# Swapping side chains on a minibinder against PilE

The target was the type IV pilus biogenesis protein PilE from Snodgrassella.

Target sequence: MMVYPYYRQHVLHARLQQAQAALLTNSQHLAKHYQKHISYKKSANSWPTLPISQNQHFCFRIQGNPRYTREEHYTLKAVALDTEAEPRILKLNQDGKVFLCQSSTSRCDEEEHFFSGHSQTDLNCRIFND

Starting minibinder: SLLREIYRELERRMEEALEEVPANDLIQIYDQYNDFANWADKQLEDDEEERGRFERLAQNLQRRVEREAEEIIRERRAQ

Co-folded model of the target and the binder:
Amino acid sequence: MMVYPYYRQHVLHARLQQAQAALLTNSQHLAKHYQKHISYKKSANSWPTLPISQNQHFCFRIQGNPRYTREEHYTLKAVALDTEAEPRILKLNQDGKVFLCQSSTSRCDEEEHFFSGHSQTDLNCRIFND
Amino acid sequence: SLLREIYRELERRMEEALEEVPANDLIQIYDQYNDFANWADKQLEDDEEERGRFERLAQNLQRRVEREAEEIIRERRAQ
């Protein structure tokens, strides 16, 4: 009986759940910000500082340059610090929907304080209920 | 002008994305829009006036594209 694949899969799933919890905390912060300012943006060209920008395994940023994003929209993303160990990403939007995507070009070492990369595409996304 | 060329390319890309919309692919359109808009912002970073003009044009285009995509989705559901 092979136990190692089950153990690794369980560990990776627990890390995704921890990332989801961080995304939900950040989304509550954005909801409070919107309630006060009628905008998810801090200014025309900046996002609010997130209470959780990184945990042990993931970084968290909003997707997209705020200058070109509408006031009533956001997408929070969780991207693994080690993309070889965990290529999947989580997304959470203003409607509270959470998606798990199988791959992404987003990286935690991007220069901006948001995810922006060239030809950025999140692939094979599906609803994440776990 | 540089602004005009950049905006025309964004518009072309969005029109192409609309023709390839399956129902429920607004997320892909937003991803392509944001990727190009961020590139364009870097090309215009030294000219705040043109950067501001592009911002207005790009956001107006985004609203148009969203409305057109939603209409395509609605029409497919009615069939």

Every structure described here, and every gain or loss in binding, was computed rather than measured.

## Y30S + D35Y + E55Q

Introducing Y30S + D35Y + E55Q gave tighter predicted binding than the starting design. On the binder's helix 2, Tyr30 had only grazed PilE's His73, and serine made no lasting contact. Tyr35 still lay against the target's Gly117 and His118 but lacked the aspartate's backbone hydrogen bonds. On helix 3, Gln55 traded a salt bridge to PilE's Arg67 for hydrogen bonds to it.

The binder also shifted. Its Asn34 gained hydrogen bonds to the backbone of PilE's Asn65 and Tyr68, while its Ile27 left PilE's Phe99 and its Asp31 left PilE's Lys91. No single swap could take the credit, and all three entered the incumbent, the best design so far.

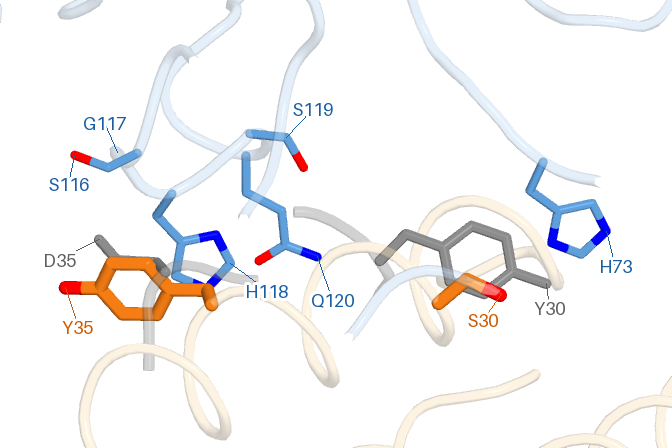
D35Y and Y30S near PilE's His73, Gly117 and His118, with old side chains gray, new ones orange and target residues blue. Throughout, dashed lines are the polar contacts of just the one model drawn; the text follows the consensus of the predictions, so the two can differ.

## N34D + Y35D + Q55E

The N34D + Y35D + Q55E swaps boosted predicted affinity. Two were reversals: the binder's Asp35 again touched PilE's Gly117 through Ser119, now with a hydrogen bond to Thr121, and Glu55 recovered its salt bridge to the target's Arg67. Asp34 gave up the asparagine's hydrogen bonds to PilE's Asn65, Tyr68 and Thr69 for one to Gln63.

The pose moved again, settling the binder's Ile27 on the target's Lys91 and Phe99 and letting its Asp31 also bond to PilE's Gln63, whose amide is a natural donor to carboxylates. This variant became the incumbent, differing from the start only by Y30S + N34D.

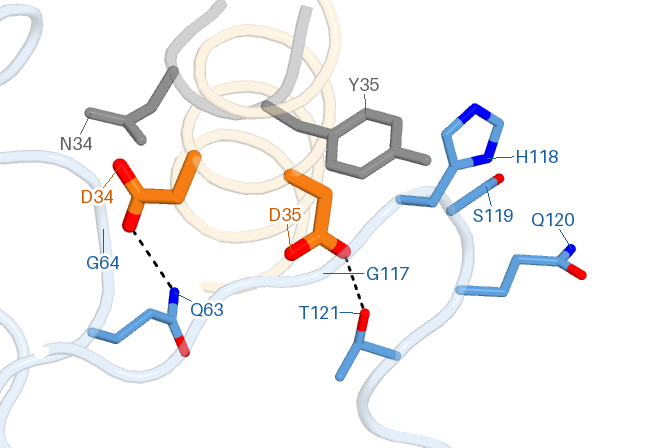
N34D and Y35D beside the target's Gln63, Gly64 and the loop from Gly117 to Thr121.

## I27V + R51K + E55I

Next to the incumbent, I27V + R51K + E55I was predicted to bind far worse. No reliable pose emerged, so only the old contacts offered clues. Valine shortened the binder side chain resting on PilE's Lys91 and Phe99, while Lys51 kept a positive charge near the target's Arg67. Ile55 could not form the salt bridge to that arginine, perhaps leaving the repulsion less well offset.

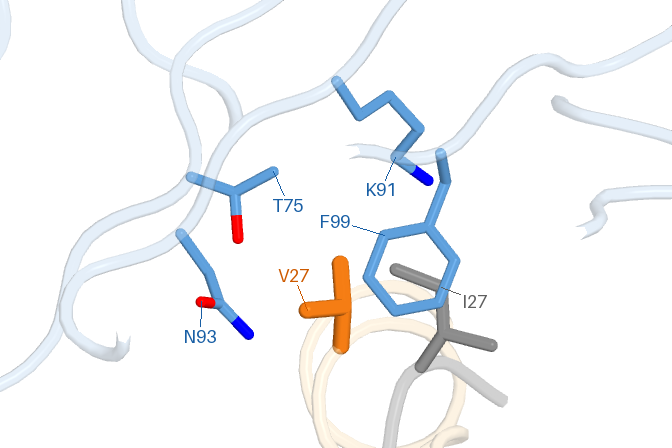
I27V near PilE's Lys91 and Phe99, with the variant laid onto the incumbent's pose.

## D25S + D35Y + E55D

The modelled complex with D25S + D35Y + E55D was much weaker than the incumbent's, and its geometry was uncertain. The binder's Asp25, in a loop, had only brushed PilE's Phe99. Asp55 kept its charge but had less reach toward the target's Arg67. Tyr35 displaced the aspartate bonded to PilE's Thr121, though it had appeared in an earlier improvement and so could not simply be blamed.

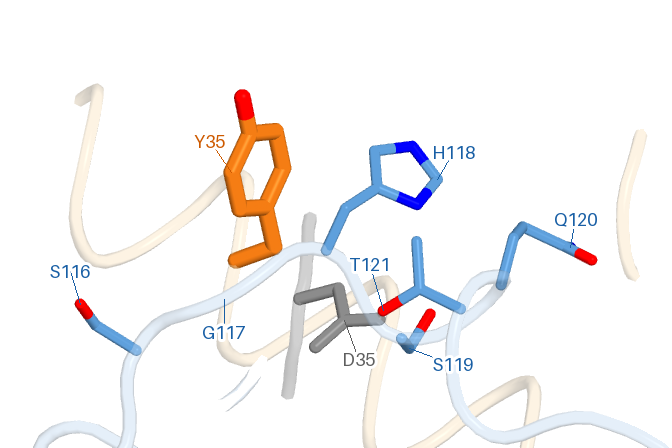
D35Y against the target loop from Ser116 to Thr121.

## D25W + Y33S + D34T

The binder was changed by D25W + Y33S + D34T, and a severe predicted impairment followed, without a trustworthy pose. Its Tyr33 had packed against PilE's Tyr68 and hydrogen-bonded to that residue's backbone, a job serine was probably too short for. Thr34 removed the carboxylate that met the target's Gln63, and Trp25 added bulk at the rim.

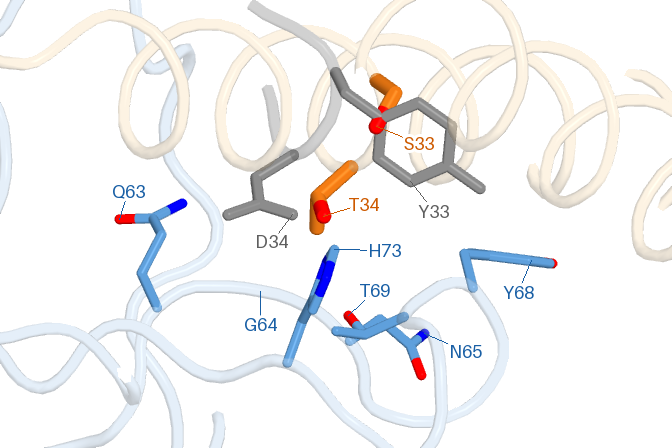
D34T and Y33S with PilE's Gln63, Gly64 and Tyr68.

## D25Y + Y33W + A37E

With D25Y + Y33W + A37E, predicted binding became far looser and the binder could not be placed reliably. Its Tyr33 and Ala37, one helical turn apart, had both touched PilE's Tyr68. Tryptophan lacked the hydroxyl of the first, and glutamate put a long, charged chain where a methyl group had sat. Either might have disturbed the fit, and the role of the peripheral Tyr25 was unclear.

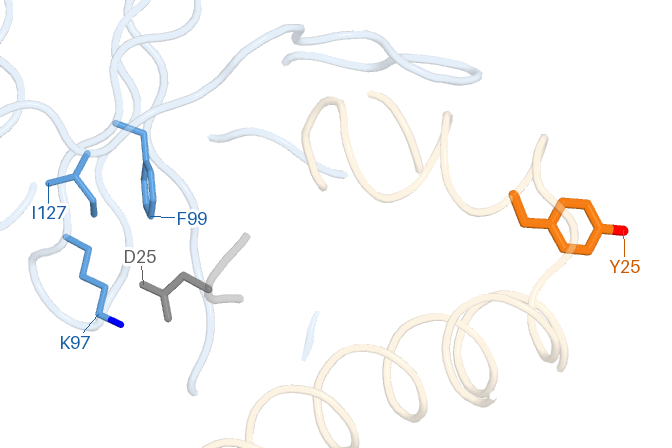
D25Y near the target's Lys97, Phe99 and Ile127, overlaid on the incumbent's pose.

## A37I + R51H

The A37I + R51H pair badly compromised predicted affinity and left the pose unresolved. Histidine should have eased the repulsion between the binder's position 51 and PilE's Arg67, although it may have sacrificed the arginine's packing there. Ile37 was hydrophobic like alanine but branched and larger, which suggested limited room beside the target's Tyr68.

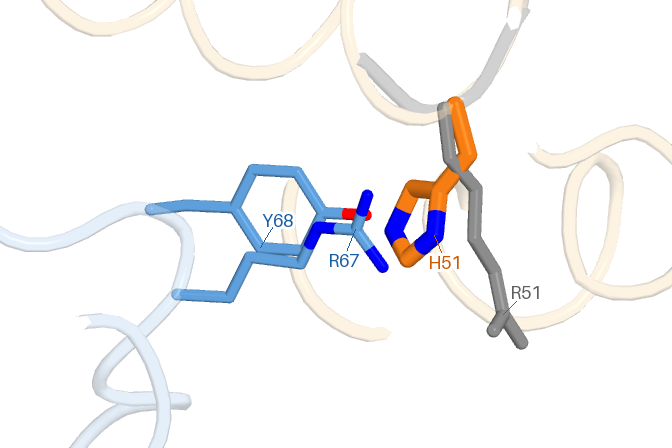
R51H beside PilE's Arg67 and Tyr68, with the variant placed in the incumbent's pose.

## G52E + Q59L

Compared with the incumbent, G52E + Q59L bound better in the prediction. Both swaps lay on the binder's helix 3. Gln59 had hydrogen-bonded to the backbone of PilE's Arg67 and packed on Tyr68 and Arg70. Leucine lost that bond, kept the packing and extended it to the target's Thr69. A nonpolar side chain plausibly suited the aromatic ring and the carbon stem of the arginine.

The binder's Glu52, like the glycine before it, hardly reached PilE's Arg67, but it may have steadied the helix or added favorable charge. The effects could not be separated, and both swaps were carried forward.

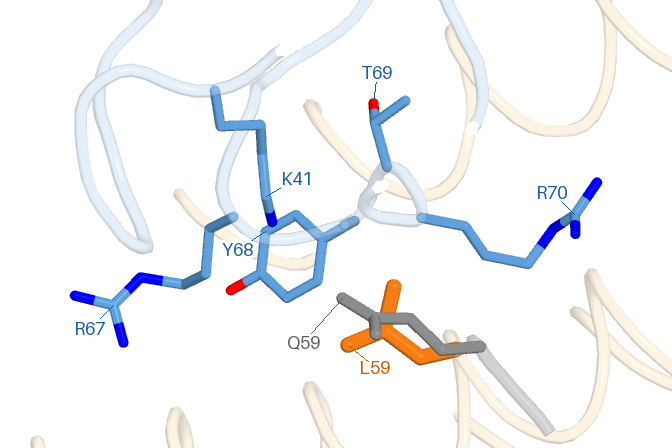
Q59L against the target loop from Arg67 to Arg70.

## D31E + D41S

The complex with D31E + D41S was predicted to be far less stable than the incumbent's, with no dependable pose. The binder's Asp31 had hydrogen-bonded to PilE's Gln63 and paired with Lys91, while sitting close to the target's acidic Asp122. An extra methylene may have upset that balance. Serine, meanwhile, probably could not replace the hydrogen bonds from the binder's Asp41 to PilE's Asn65 and Tyr68.

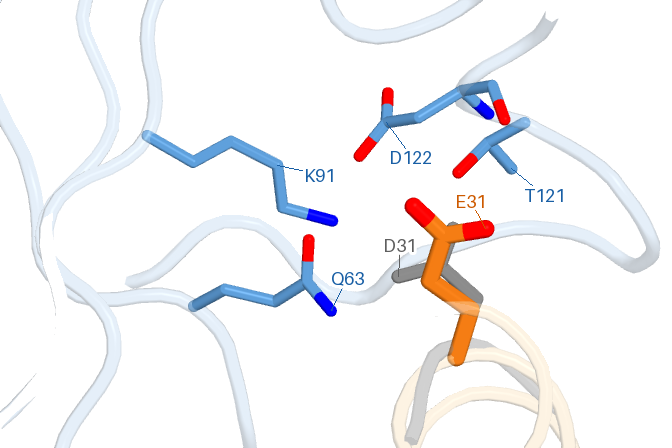
D31E among PilE's Gln63, Lys91 and Asp122, superimposed on the incumbent's pose.

## F54L + L59A

F54L + L59A went into helix 3, and predicted binding fell sharply, leaving no credible pose. The binder's Phe54 and Leu59 had both packed on PilE's Tyr68, with the leucine also covering Thr69 and Arg70. Both replacements were nonpolar but smaller, so the likely cost was lost contact surface.

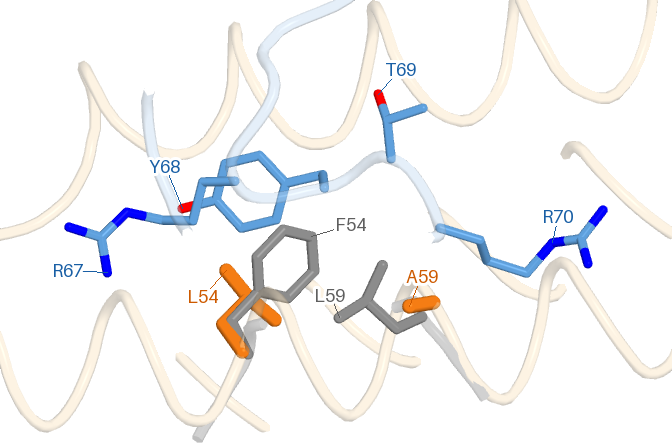
L59A and F54L around the target's Tyr68, Thr69 and Arg70, shown in the incumbent's pose.

## Y33F + D35K + R63N

Introducing Y33F + D35K + R63N loosened predicted binding greatly, and the binder moved. Its Phe33, lacking the hydroxyl that could bond to the backbone of PilE's Tyr68, kept no stable contact. Lys35 left the target's His118 and Ser119 and hydrogen-bonded to Thr105. Asn63 escaped the arginine's repulsion with PilE's Arg70 but also lost its packing there and its salt bridge to Glu72.

Elsewhere, the binder's Ile27 came off PilE's Phe99, and its Asp31 let go of the target's Gln63 and Lys91. The new bonds evidently did not compensate.

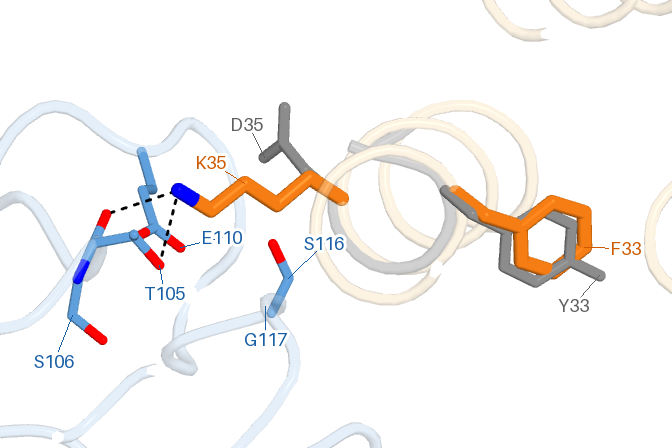
D35K and Y33F near PilE's Thr105 and Gly117, with the old binder laid onto the new pose.

## D25V + L59E

The D25V + L59E swaps cut predicted affinity steeply and gave no convincing pose. The binder's Asp25 had only skimmed PilE's Cys125, so position 59 seemed the likelier cause. Despite the target's arginines nearby, glutamate put a charge where leucine had covered PilE's Tyr68, Thr69 and Arg70, and shielding that charge from water may have been costly.

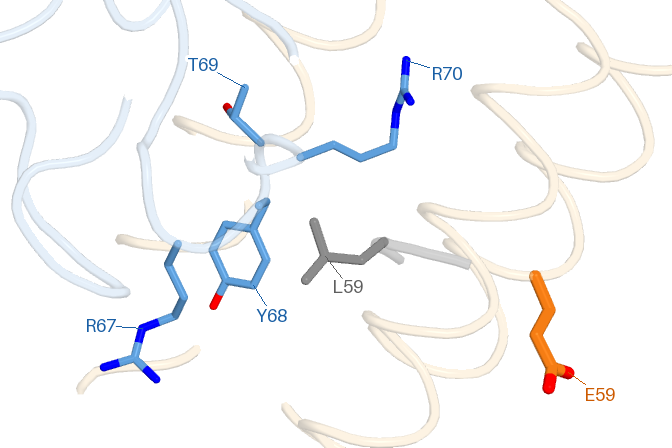
L59E beside the target's Arg67 through Arg70, mapped onto the incumbent's pose.

## I27Y + A37G + E66L

Against the incumbent, I27Y + A37G + E66L was expected to bind much worse, and its placement was doubtful. Tyrosine may have been too large for the spot the binder's Ile27 filled on PilE's Phe99 and Cys125. Gly37 removed the methyl touching the target's Tyr68 and could have loosened helix 2. Leu66 could provide neither the glutamate's salt bridge to PilE's Arg70 nor its hydrogen bond to His73.

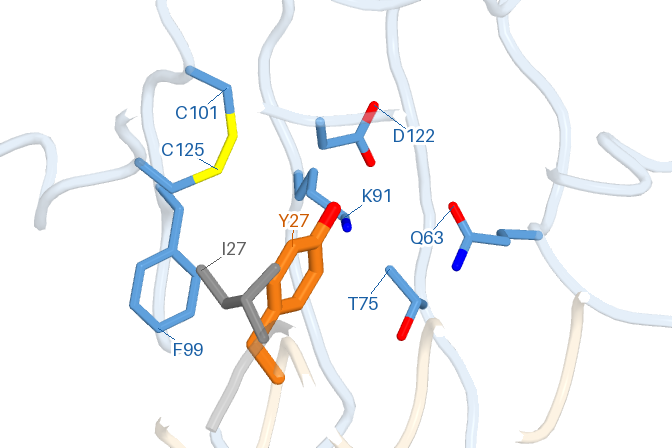
I27Y near PilE's Lys91, Phe99 and Cys125, laid onto the incumbent's pose.

## D31E + N38K + E55K

The computed complex with D31E + N38K + E55K was far weaker than the incumbent's and had no settled pose. The binder's Asn38 had hydrogen-bonded to PilE's Asn65 and Glu112 while packing on Phe114 and Ser116, a niche lysine may have overfilled. Lys55 set a positive charge against the target's Arg67, and Glu31 again lengthened the partner of PilE's Lys91.

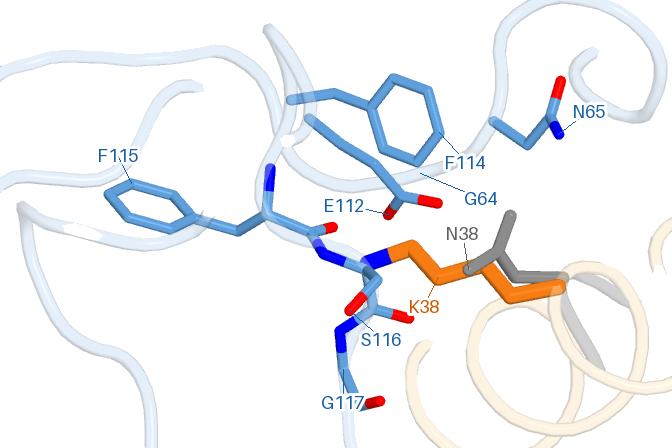
N38K among the target's Asn65, Glu112, Phe114 and Ser116, overlaid on the incumbent's pose.

## I27E + N38D + D41E

The binder received I27E + N38D + D41E, and the result was a large predicted loss with no reliable pose. Glu27 brought charge to the nonpolar patch at PilE's Phe99. Asp38 kept the asparagine's shape but lost its hydrogen-bond donor and probably repelled the target's Glu112. Glu41 may have overshot the aspartate's partners, PilE's Asn65 and Tyr68.

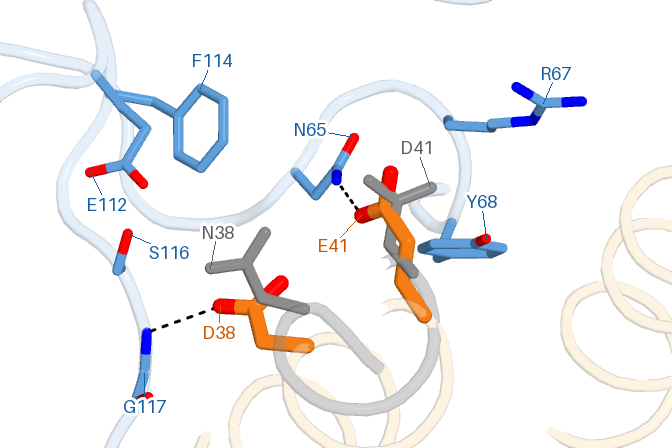
N38D and D41E with PilE's Asn65, Tyr68 and Glu112.

## D41A + F54E

With D41A + F54E, modelled binding was far looser and the pose indeterminate. Ala41 could not reproduce the aspartate's hydrogen bonds to PilE's Asn65 and Tyr68, and Glu54 replaced a ring that had packed on the same tyrosine. The pair probably weakened the binder's hold on that residue from both helices.

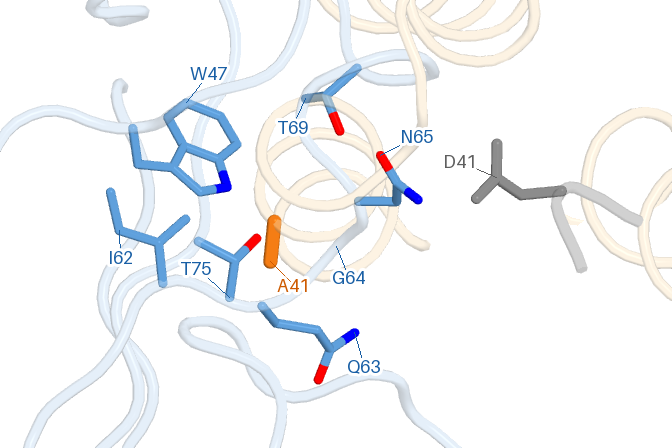
D41A near the target's Gly64, Asn65 and Thr69, with the variant set in the incumbent's pose.

## D35Y + D41Y + E48Y

The D35Y + D41Y + E48Y swaps heavily reduced predicted affinity, and no firm pose was found. The binder's Asp35 had bonded to the backbone of PilE's Ser119, Asp41 to the target's Asn65 and Tyr68, and Glu48 had paired with PilE's Arg67. Since Tyr35 had once been accommodated, crowding at position 41 or the lost salt bridge may have mattered more.

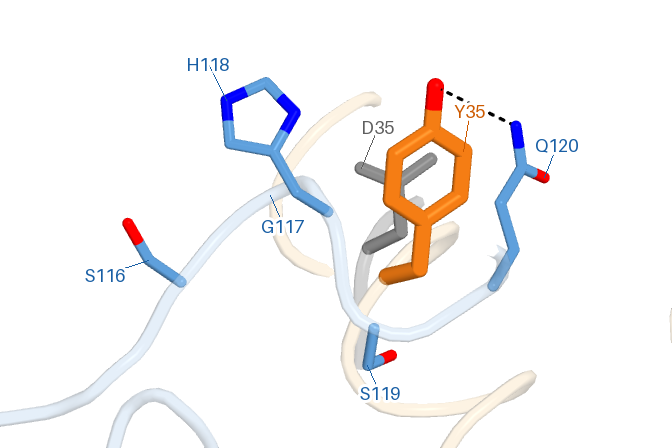
D35Y beside PilE's loop from Ser116 to Gln120.

## What PilE wants from a binder

The best design came from the G52E + Q59L variant. It differed from the start by Y30S + N34D + G52E + Q59L and was predicted to bind far better, with a confidently modelled interface.

Its sequence: SLLREIYRELERRMEEALEEVPANDLIQISDQYDDFANWADKQLEDDEEERERFERLALNLQRRVEREAEEIIRERRAQ

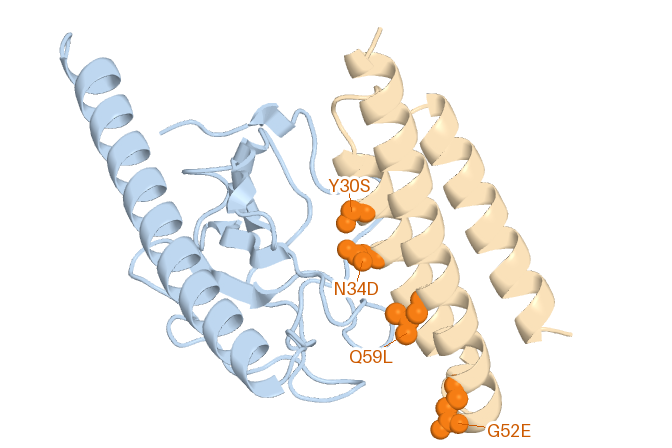
The whole final complex, with PilE pale blue, the binder pale orange and side chains that differ from the start as orange spheres.

Because swaps always came in groups, the preferences at single positions remained inferences. Above all, the predictions favored a close fit around PilE's Tyr68. The binder supplied it with a ring and hydroxyl at Tyr33, a small Ala37, a short hydrogen-bond acceptor at Asp41, and nonpolar bulk at Phe54 and Leu59.

Along helix 2, they favored a medium-sized hydrophobic Ile27 on PilE's Phe99, short acids at 31 and 34 for the target's Gln63 and Lys91, and a neutral amide at 38 beside PilE's Glu112. The best design also placed glutamates at 48 and 55 against the target's Arg67, and at 66 against its Arg70. Binder positions 35 and 55 showed some latitude, since tyrosine and glutamine appeared there in one improved variant.

The predictions disfavored variants that shrank, enlarged or charged the nonpolar side chains around PilE's Tyr68 and Phe99, altered the binder's Asp31 or Asp41, or introduced a like charge opposite the target's Arg67 or Glu112.